The surface this nanobody covers on the phosphocarrier protein HPr, from Streptomycetaceae, is mostly β-sheet. A strand near the N-terminus offers its backbone for hydrogen bonding, the face of the sheet carries leucine and valine side chains ringed by mostly acidic residues, and a helix runs alongside.

Target sequence: MAETTVTIASPGGLRVRPASRIVQEAKGYVSDIRFLVDGKEASAKSLFSLQMLEMSHGKEIVIVANGHDEQTAVEAMAKLVESVVV

Starting nanobody: EVQLVESGGGLVQPGGSLRLSCAASGFPVRKFFISWVRQAPGKGLEWIGRIYDERRINYNPSLKSLVTISRDNSKNTLYLQMNSLRAEDTATYYCARAAPGTVVIFDDVTKLHYWGQGTTVTVSS

Here is the predicted structure of the unmutated complex.
Amino acid sequence: MAETTVTIASPGGLRVRPASRIVQEAKGYVSDIRFLVDGKEASAKSLFSLQMLEMSHGKEIVIVANGHDEQTAVEAMAKLVESVVV
Amino acid sequence: EVQLVESGGGLVQPGGSLRLSCAASGFPVRKFFISWVRQAPGKGLEWIGRIYDERRINYNPSLKSLVTISRDNSKNTLYLQMNSLRAEDTATYYCARAAPGTVVIFDDVTKLHYWGQGTTVTVSS
């Protein structure tokens, strides 16, 4: 299992468009990928689950992946979250 | 400022039990993975385990039967319960956390950035 913690820098948070990008990227990995926010978790492969998380500006989120490609998956998710600056 | 302070170390008899504390400040423990690590005299670092919450706790398989990691979010504190202690458990015990953006694989202590000063446990007759 791999994990990383990132802070949401986007002033608008991770709204529907960034969340859709996360889902699309995540589906390219075999690993089970989860976002953890304030004691709640969501699969990164489910847009509806991700929308249940409060992913606003300044929040710390934990990204975990478990599977064959877990390290690459976590790195890609972290990079994607950091790339959202709107 | 991120700070971690271990306490609860001391002298304990073989077969005894001890609970260590890791008081965190500058961040809420409920939002991060935090690890316990130890270093026996003259030895390298040995990862003990880590916790995010009660559902996401990982242990070093070699130590799994001897230790239990827990937390109290209201006190912003982690605990390491150790049982059936032996002389080989004599070590300095640390809690540690990775910097934001660092990818941590399971037991990789080389990725931990914030460390406490450690608390020393001595197991002796």
């Amino acid at each position: 299992m791999a994990e990383t913690t990132v802070t949401i820098a986007s002033p608008g948070g991770l709204r529907v468009r960034p969340a859709s990008r996360i889902v699309q990227e995540a589906k390219g990995y075999v690993s089970d990928i989860r976002f953890l926010v304030d004691g709640k978790e969501a699969s990164a492969k489910s847009l509806f689950s991700l929308q249940m998380l409060e992913m606003s500006h300044g929040k710390e989120i934990v990204i975990v992946a478990n599977g064959h490609d877990e390290q690459t998956a976590v790195e890609a998710m972290a990079k994607l979250v950091e790339s959202v600056v709107v | 400022e991120v700070q971690l302070v271990e306490s609860g170390g001391g002298l304990v008899q073989p077969g005894g039990s001890l609970r260590l504390s890791c008081a965190a400040s500058g961040f809420p423990v409920r939002k991060f993975f935090i690890s316990w690590v130890r270093q026996a005299p003259g030895k390298g670092l040995e990862w003990i385990g880590r916790i995010y919450d009660e559902r996401r706790i990982n242990y070093n398989p070699s130590l799994k039967s001897l230790v239990t990691i827990s937390r109290d979010n209201s006190k912003n504190t982690l605990y390491l319960q150790m049982n059936s202690l032996r002389a080989e458990d004599t070590a300095t015990y640390y809690c540690a956390r990775a910097a934001p953006g660092t990818v941590v694989i399971f037991d990789d202590v080389t990725k931990l950035h914030y460390w406490g000063q450690g608390t020393t446990v001595t197991v002796s007759s």

Every structure and binding outcome here is a computational prediction, and none comes from an assay. Residues are numbered sequentially along each chain, without an antibody numbering scheme. Each trial makes one or more substitutions in the template, the best design so far, and is compared with it. At first the template is the starting nanobody.

Is Y52R, in CDR2, affinity-enhancing, affinity-reducing or neutral? Strongly affinity-reducing, by prediction. The binder's Y52 rests against target L36 and V62, on the hydrophobic face of the sheet, and with arginine there the nanobody cannot be placed reliably. A flexible, charged side chain is probably a poor replacement for an aromatic ring on this patch. The template keeps its tyrosine.

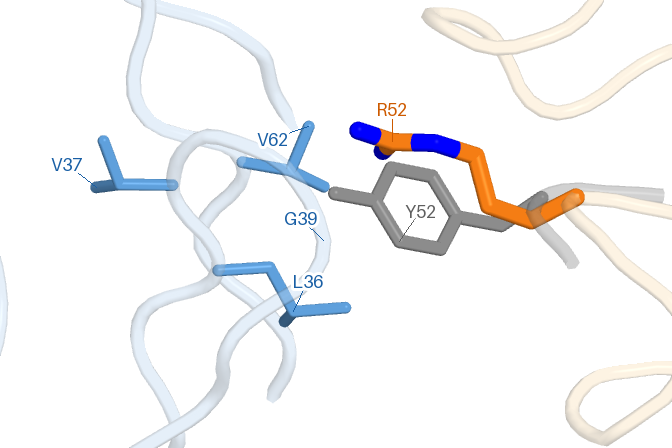
Y52R near target L36, V37, G39 and V62, with the old side chain in gray, the new one in orange and target residues in blue. Here and below, any dashes link polar atoms that lie close in one sampled model; the description keeps to bonds found in a majority of the models.

Would F33W/G101K tighten or loosen the grip on the target? Loosen it greatly, the prediction says. In CDR1, F33 lies against target E3, V62 and V64, while G101 in CDR3 hydrogen-bonds through its backbone to target T4 and T5. The variant has no dependable bound structure and is dropped. Either larger side chain could crowd the interface, but this trial cannot separate them.

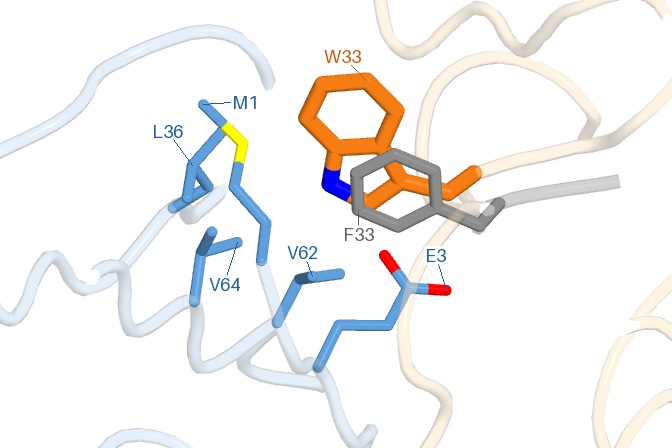
F33W with target M1, E3, L36, V62 and V64.

Briefly, what does R56Q do to binding? It has no clear predicted effect. R56 in CDR2 forms a salt bridge with target E41 and touches L36, but also sits near the target's positively charged R34. Glutamine hydrogen-bonds to both R34 and E41, so relief from repulsion may offset the lost salt bridge. The template is unchanged.

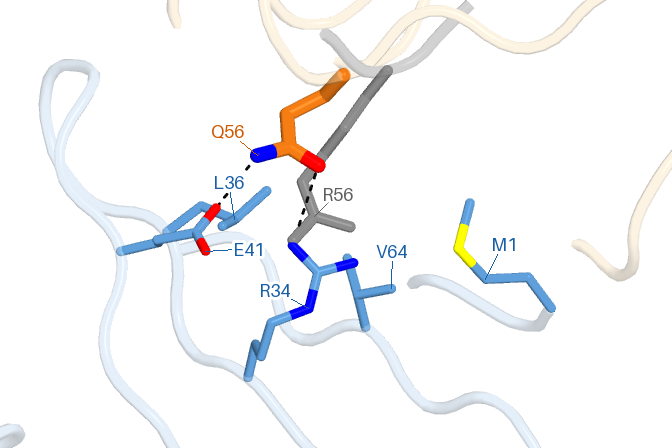
R56Q with target residues including R34, L36 and E41.

How should F33R be classed: does it enhance affinity, reduce it or leave it alone? It sharply reduces predicted affinity. The ring that covers target E3, V62 and V64 is gone, and no convincing complex emerges. Arginine could in principle pair with E3, but the valines probably need a nonpolar partner. F33 stays in the template.

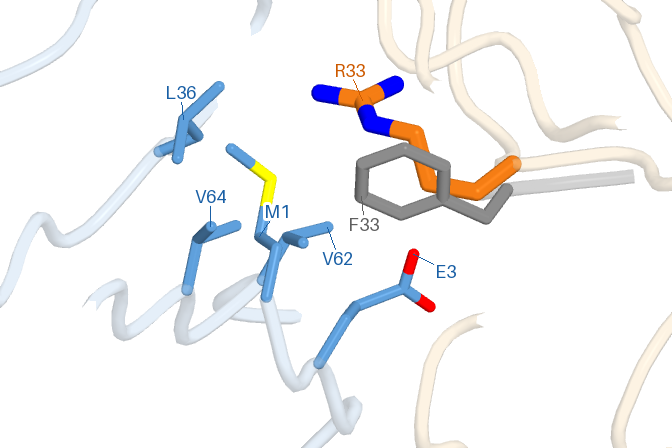
F33R among target M1, E3, L36, V62 and V64.

Does G101S make the hold tighter or looser? Likely neither, as modelled. Serine keeps the backbone pairing with target T5, loses glycine's hydrogen bond to target T4 and gains one to target E82. There seems to be room for a small polar side chain, but the exchange comes out about even and glycine is retained.

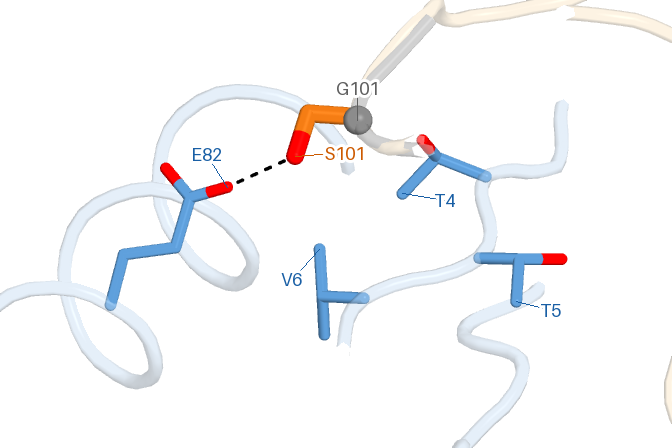
G101S beside target T4, T5, V6 and E82.

In short, how does R50G affect binding? It is predicted to impair it severely. R50 in CDR2 only grazes target M1 and E3, yet the glycine variant has no trustworthy placement. Such light contacts do not explain the loss, though the arginine might support neighboring binder loops. It remains in the template.

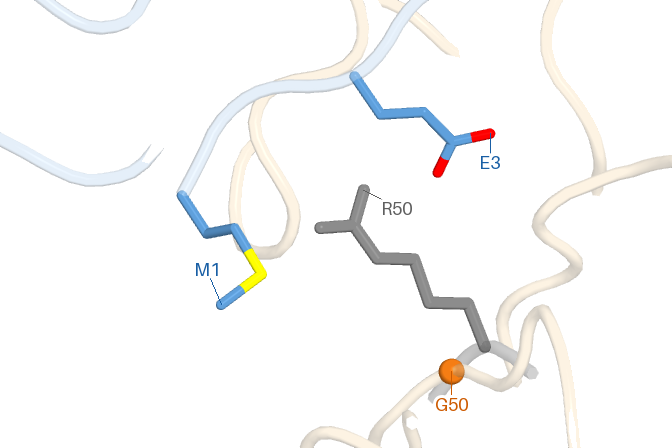
R50G near target M1 and E3.

Does V103D count as enhancing, reducing or neutral for affinity? Reducing, and by a wide computed margin. V103 in CDR3 nestles against V74 and E75 on the target's helix, whereas the aspartate variant finds no reliable binding arrangement. A negative charge is likely unwelcome between a hydrophobic side chain and another acid, and the template keeps valine.

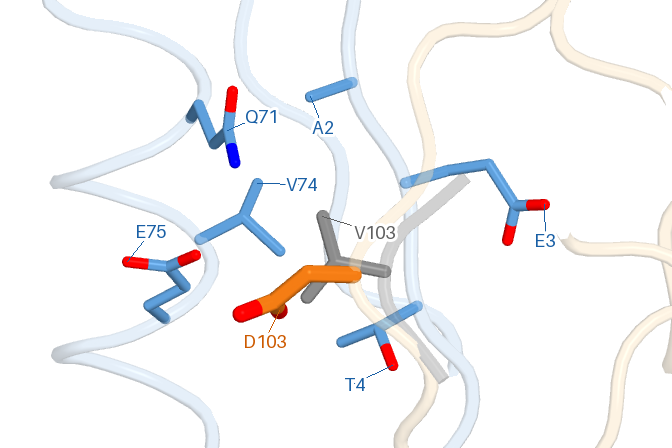
V103D laid onto the template's pose, with target residues including Q71, V74 and E75.

Would F106L tighten or loosen the grip? Tighten it, according to the prediction. Before and after, this CDR3 residue pairs its backbone with that of target M1, so the contacts do not reveal the cause. The smaller leucine may simply fit better at the target's N-terminus. F106L joins the template.

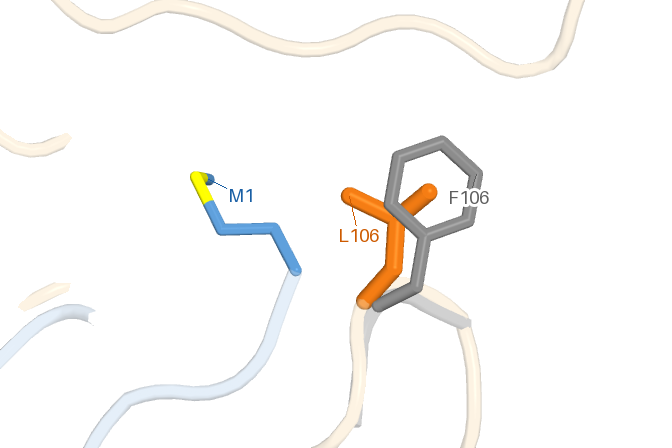
F106L next to target M1.

What is the short answer on G101T and binding? Predicted binding is impaired. Threonine preserves glycine's backbone hydrogen bonds to target T4 and T5, so no missing contact accounts for it. Since serine is tolerated, threonine's branch close to the backbone may be awkward in this part of the loop. The substitution is not kept.

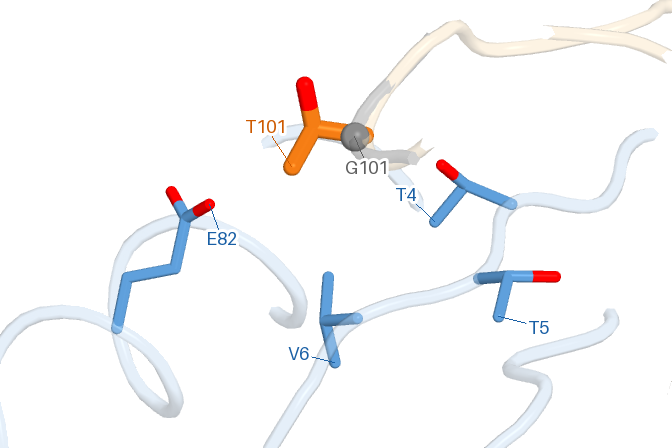
G101T alongside target T4, T5, V6 and E82.

With L106 now in the template, is R56Q affinity-enhancing, affinity-reducing or neutral? Neutral again, in the model. Glutamine replaces arginine's salt bridge to target E41 with hydrogen bonds to target R34 and E41, and this time keeps the contact with target L36. The two arrangements appear to be worth about the same, so the template does not change.

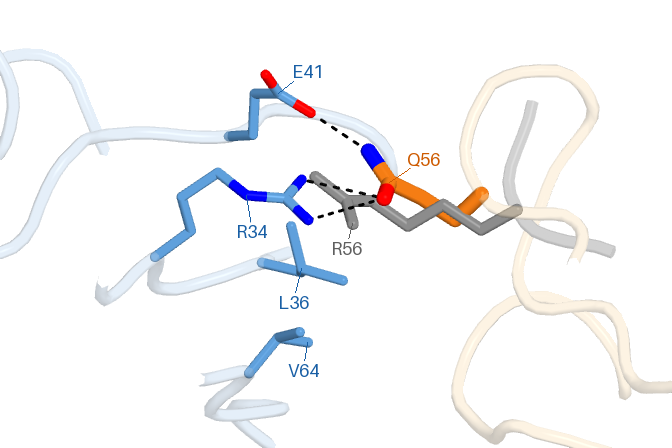
R56Q beside target R34, L36, E41 and V64.

Would R56V strengthen or weaken the hold? It is expected to weaken it. Arginine reaches both L36 and E41 on the target, while valine merely brushes E41. Unlike glutamine, its side chain offers no hydrogen bonds in exchange for the salt bridge, which suggests that this site needs a polar partner. Valine is set aside.

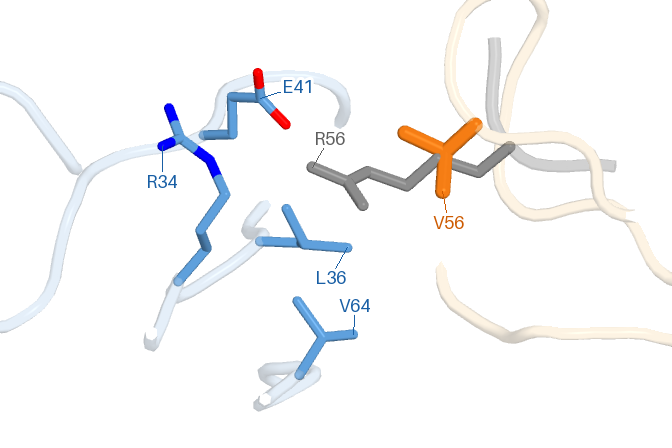
R56V with target R34, L36, E41 and V64.

Briefly, Y52A and binding? A large predicted loss. Alanine removes the ring that lies over target L36 and V62, and the complex can no longer be modelled with confidence. As both arginine and alanine fare badly, the likely common cause is the loss of aromatic cover over the sheet. The binder keeps Y52.

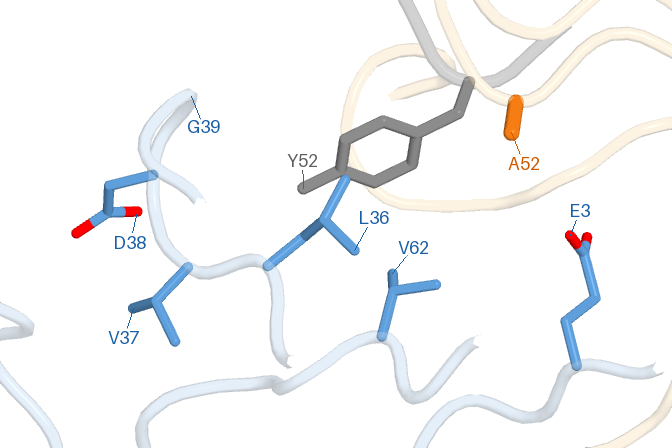
Y52A near target residues including L36, D38, G39 and V62.

Where does T102L fall: higher affinity, lower or unchanged? Lower, by prediction. Threonine and leucine at this CDR3 position make the same backbone hydrogen bond to target T4, leaving the drop unexplained by contacts. One possibility is that threonine better supports the loop's extended shape. The template stays as it is.

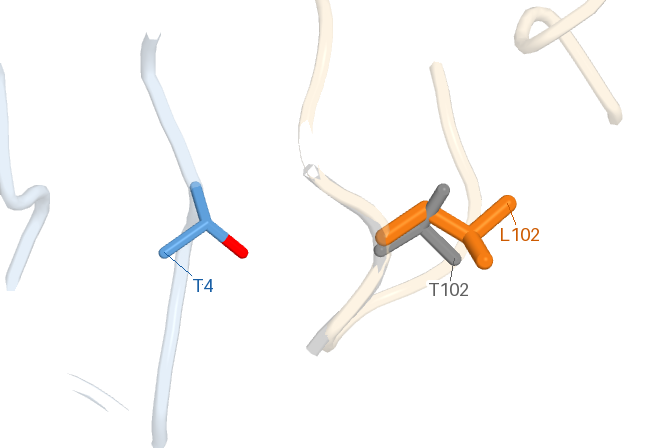
T102L next to target T4.

Would R55H tighten or loosen the grip? Probably neither, the prediction suggests. R55 in CDR2 hydrogen-bonds to the backbone of target G39, while histidine makes no lasting contact with the target. That bond to a target loop apparently contributes little, and the substitution is not carried forward.

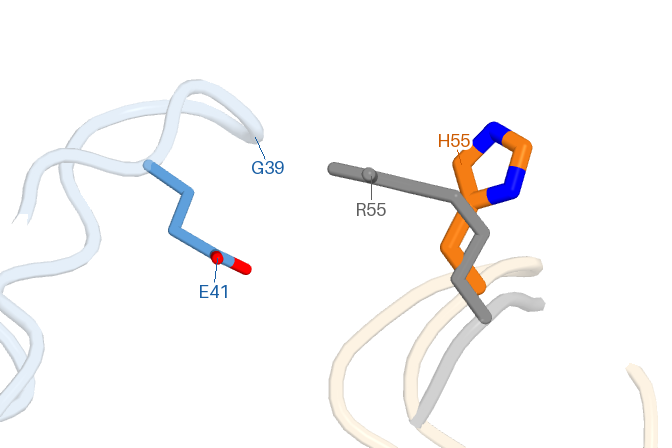
R55H near target G39 and E41.

What does R56N do to binding? It improves it, as computed. Asparagine gives up the salt bridge to target E41 and the contact with target L36, and hydrogen-bonds to the target's R34 and E41. Glutamine reaches the same partners without a gain, so those bonds cannot be the whole explanation. The shorter amide may bridge the charged pair with less flexibility to lose. R56N enters the template.

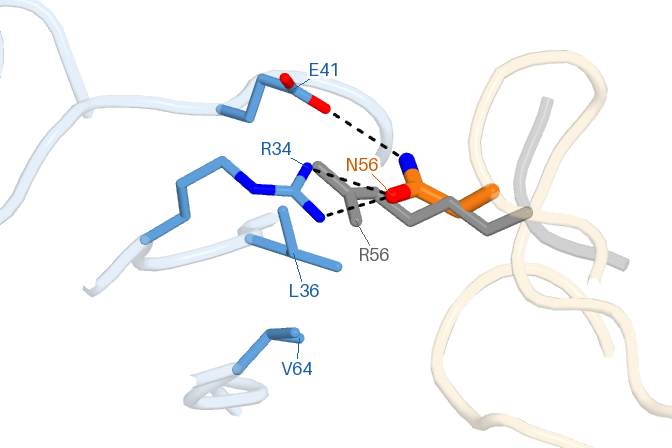
R56N among target R34, L36, E41 and V64.

Is P100V affinity-enhancing, affinity-reducing or neutral? Affinity-enhancing, in the prediction. P100 in CDR3 only skims target T5, whereas valine settles against it. Elsewhere, binder I105 gains contact with target A2, and binder G101 loses its hydrogen bond to target T4. Valine favors extended backbones and may help the loop lie along the target's strand. The template takes on P100V.

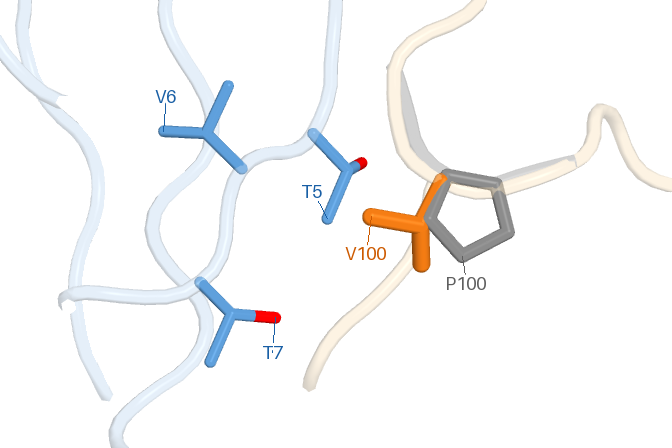
P100V alongside target T5, V6 and T7.

Does I105L firm up the grip or relax it? Likely neither, as modelled. Both isomers lean on target A2 and Q71 from CDR3, and binder F33 picks up a contact with target L36 in the variant. The exact branching at position 105 seems to matter little, and isoleucine stays.

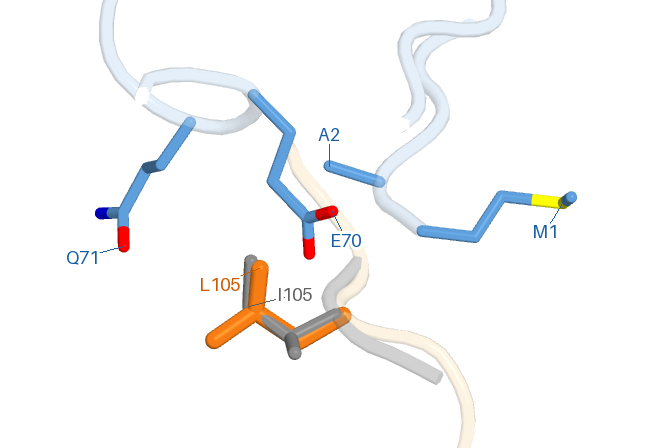
I105L with target M1, A2, E70 and Q71.

Briefly, how does K31S/D107G affect binding? It is predicted to improve it. K31 in CDR1 gives up a salt bridge with target E60, and serine makes only glancing contact with target T5, D38, E60 and V62. Position 107 in CDR3 has no persistent target contact in either form. Meanwhile, binder F32 gains contact with target E60, binder F33 with target L36, and binder Y52 adds a hydrogen bond to the backbone of target D38.

The smaller serine may let these aromatic residues settle closer, or removing an aspartate may suit an acidic target. Neither substitution is tested alone, so neither can take the credit. Both pass into the template.

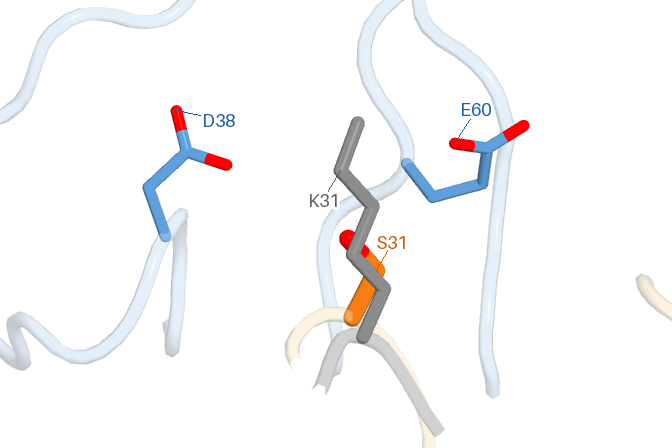
K31S near target D38 and E60.

Would D53N/I105P be classed as enhancing, reducing or neutral? Neutral for predicted affinity. In CDR2, asparagine turns a faint contact with target G39 into a hydrogen bond to its backbone. In CDR3, proline loses isoleucine's snug contact with target A2 and only brushes target M1, A2 and Q71. Binder Y52 also gains contact with target G39, and binder V103 with target Q71. Gains and losses may cancel, or each may be small, and the pair is not adopted.

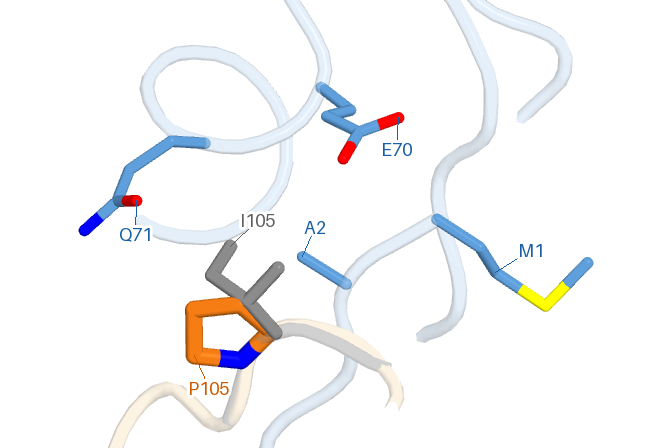
I105P beside target M1, A2, E70 and Q71.

The best design overall is the starting nanobody with K31S/R56N/P100V/F106L/D107G. Its predicted binding is far better than that of the start, and its interface is modelled with confidence.

Final sequence: EVQLVESGGGLVQPGGSLRLSCAASGFPVRSFFISWVRQAPGKGLEWIGRIYDERNINYNPSLKSLVTISRDNSKNTLYLQMNSLRAEDTATYYCARAAVGTVVILGDVTKLHYWGQGTTVTVSS

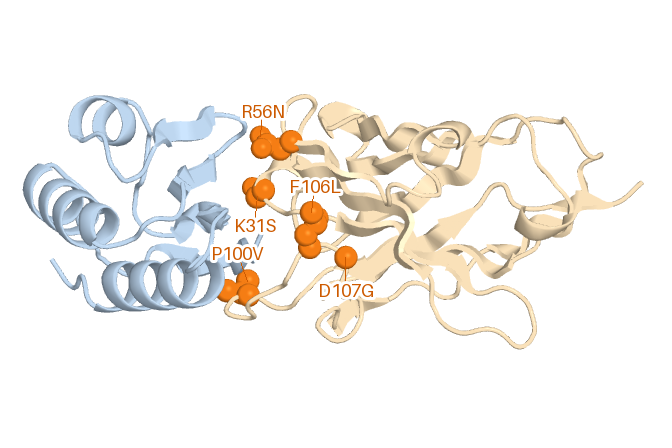
The final complex, with the target in pale blue, the binder in pale orange and the side chains that differ from the start as orange spheres.

What does this target want from a binder? The predictions favor aromatic cover over its sheet, with binder F33 against target E3, L36, V62 and V64, and binder Y52 against target L36 and V62. Binder F32 extends that cover to target T5 and E60. Beside the target's R34 and E41, the preferred residue at binder position 56 is a short amide, with asparagine ahead of arginine and glutamine, and valine behind them.

They also favor a CDR3 that runs along the target's first strand, pairing the backbones of binder G101, V104 and L106 with target T5, E3 and M1, respectively. That loop does best with valine at 100, glycine or serine at 101, threonine at 102, a nonpolar valine at 103 against target V74, and leucine at 106. Binder positions 55 and 105 appear more forgiving, and serine at 31 with glycine at 107 is favored as a pair.

The predictions argue against putting charge on the hydrophobic contacts at binder positions 33, 52 and 103, trimming away the ring at 52, or placing threonine at 101 or leucine at 102. They also warn against reducing binder R50 to glycine, however lightly it seems to touch the target.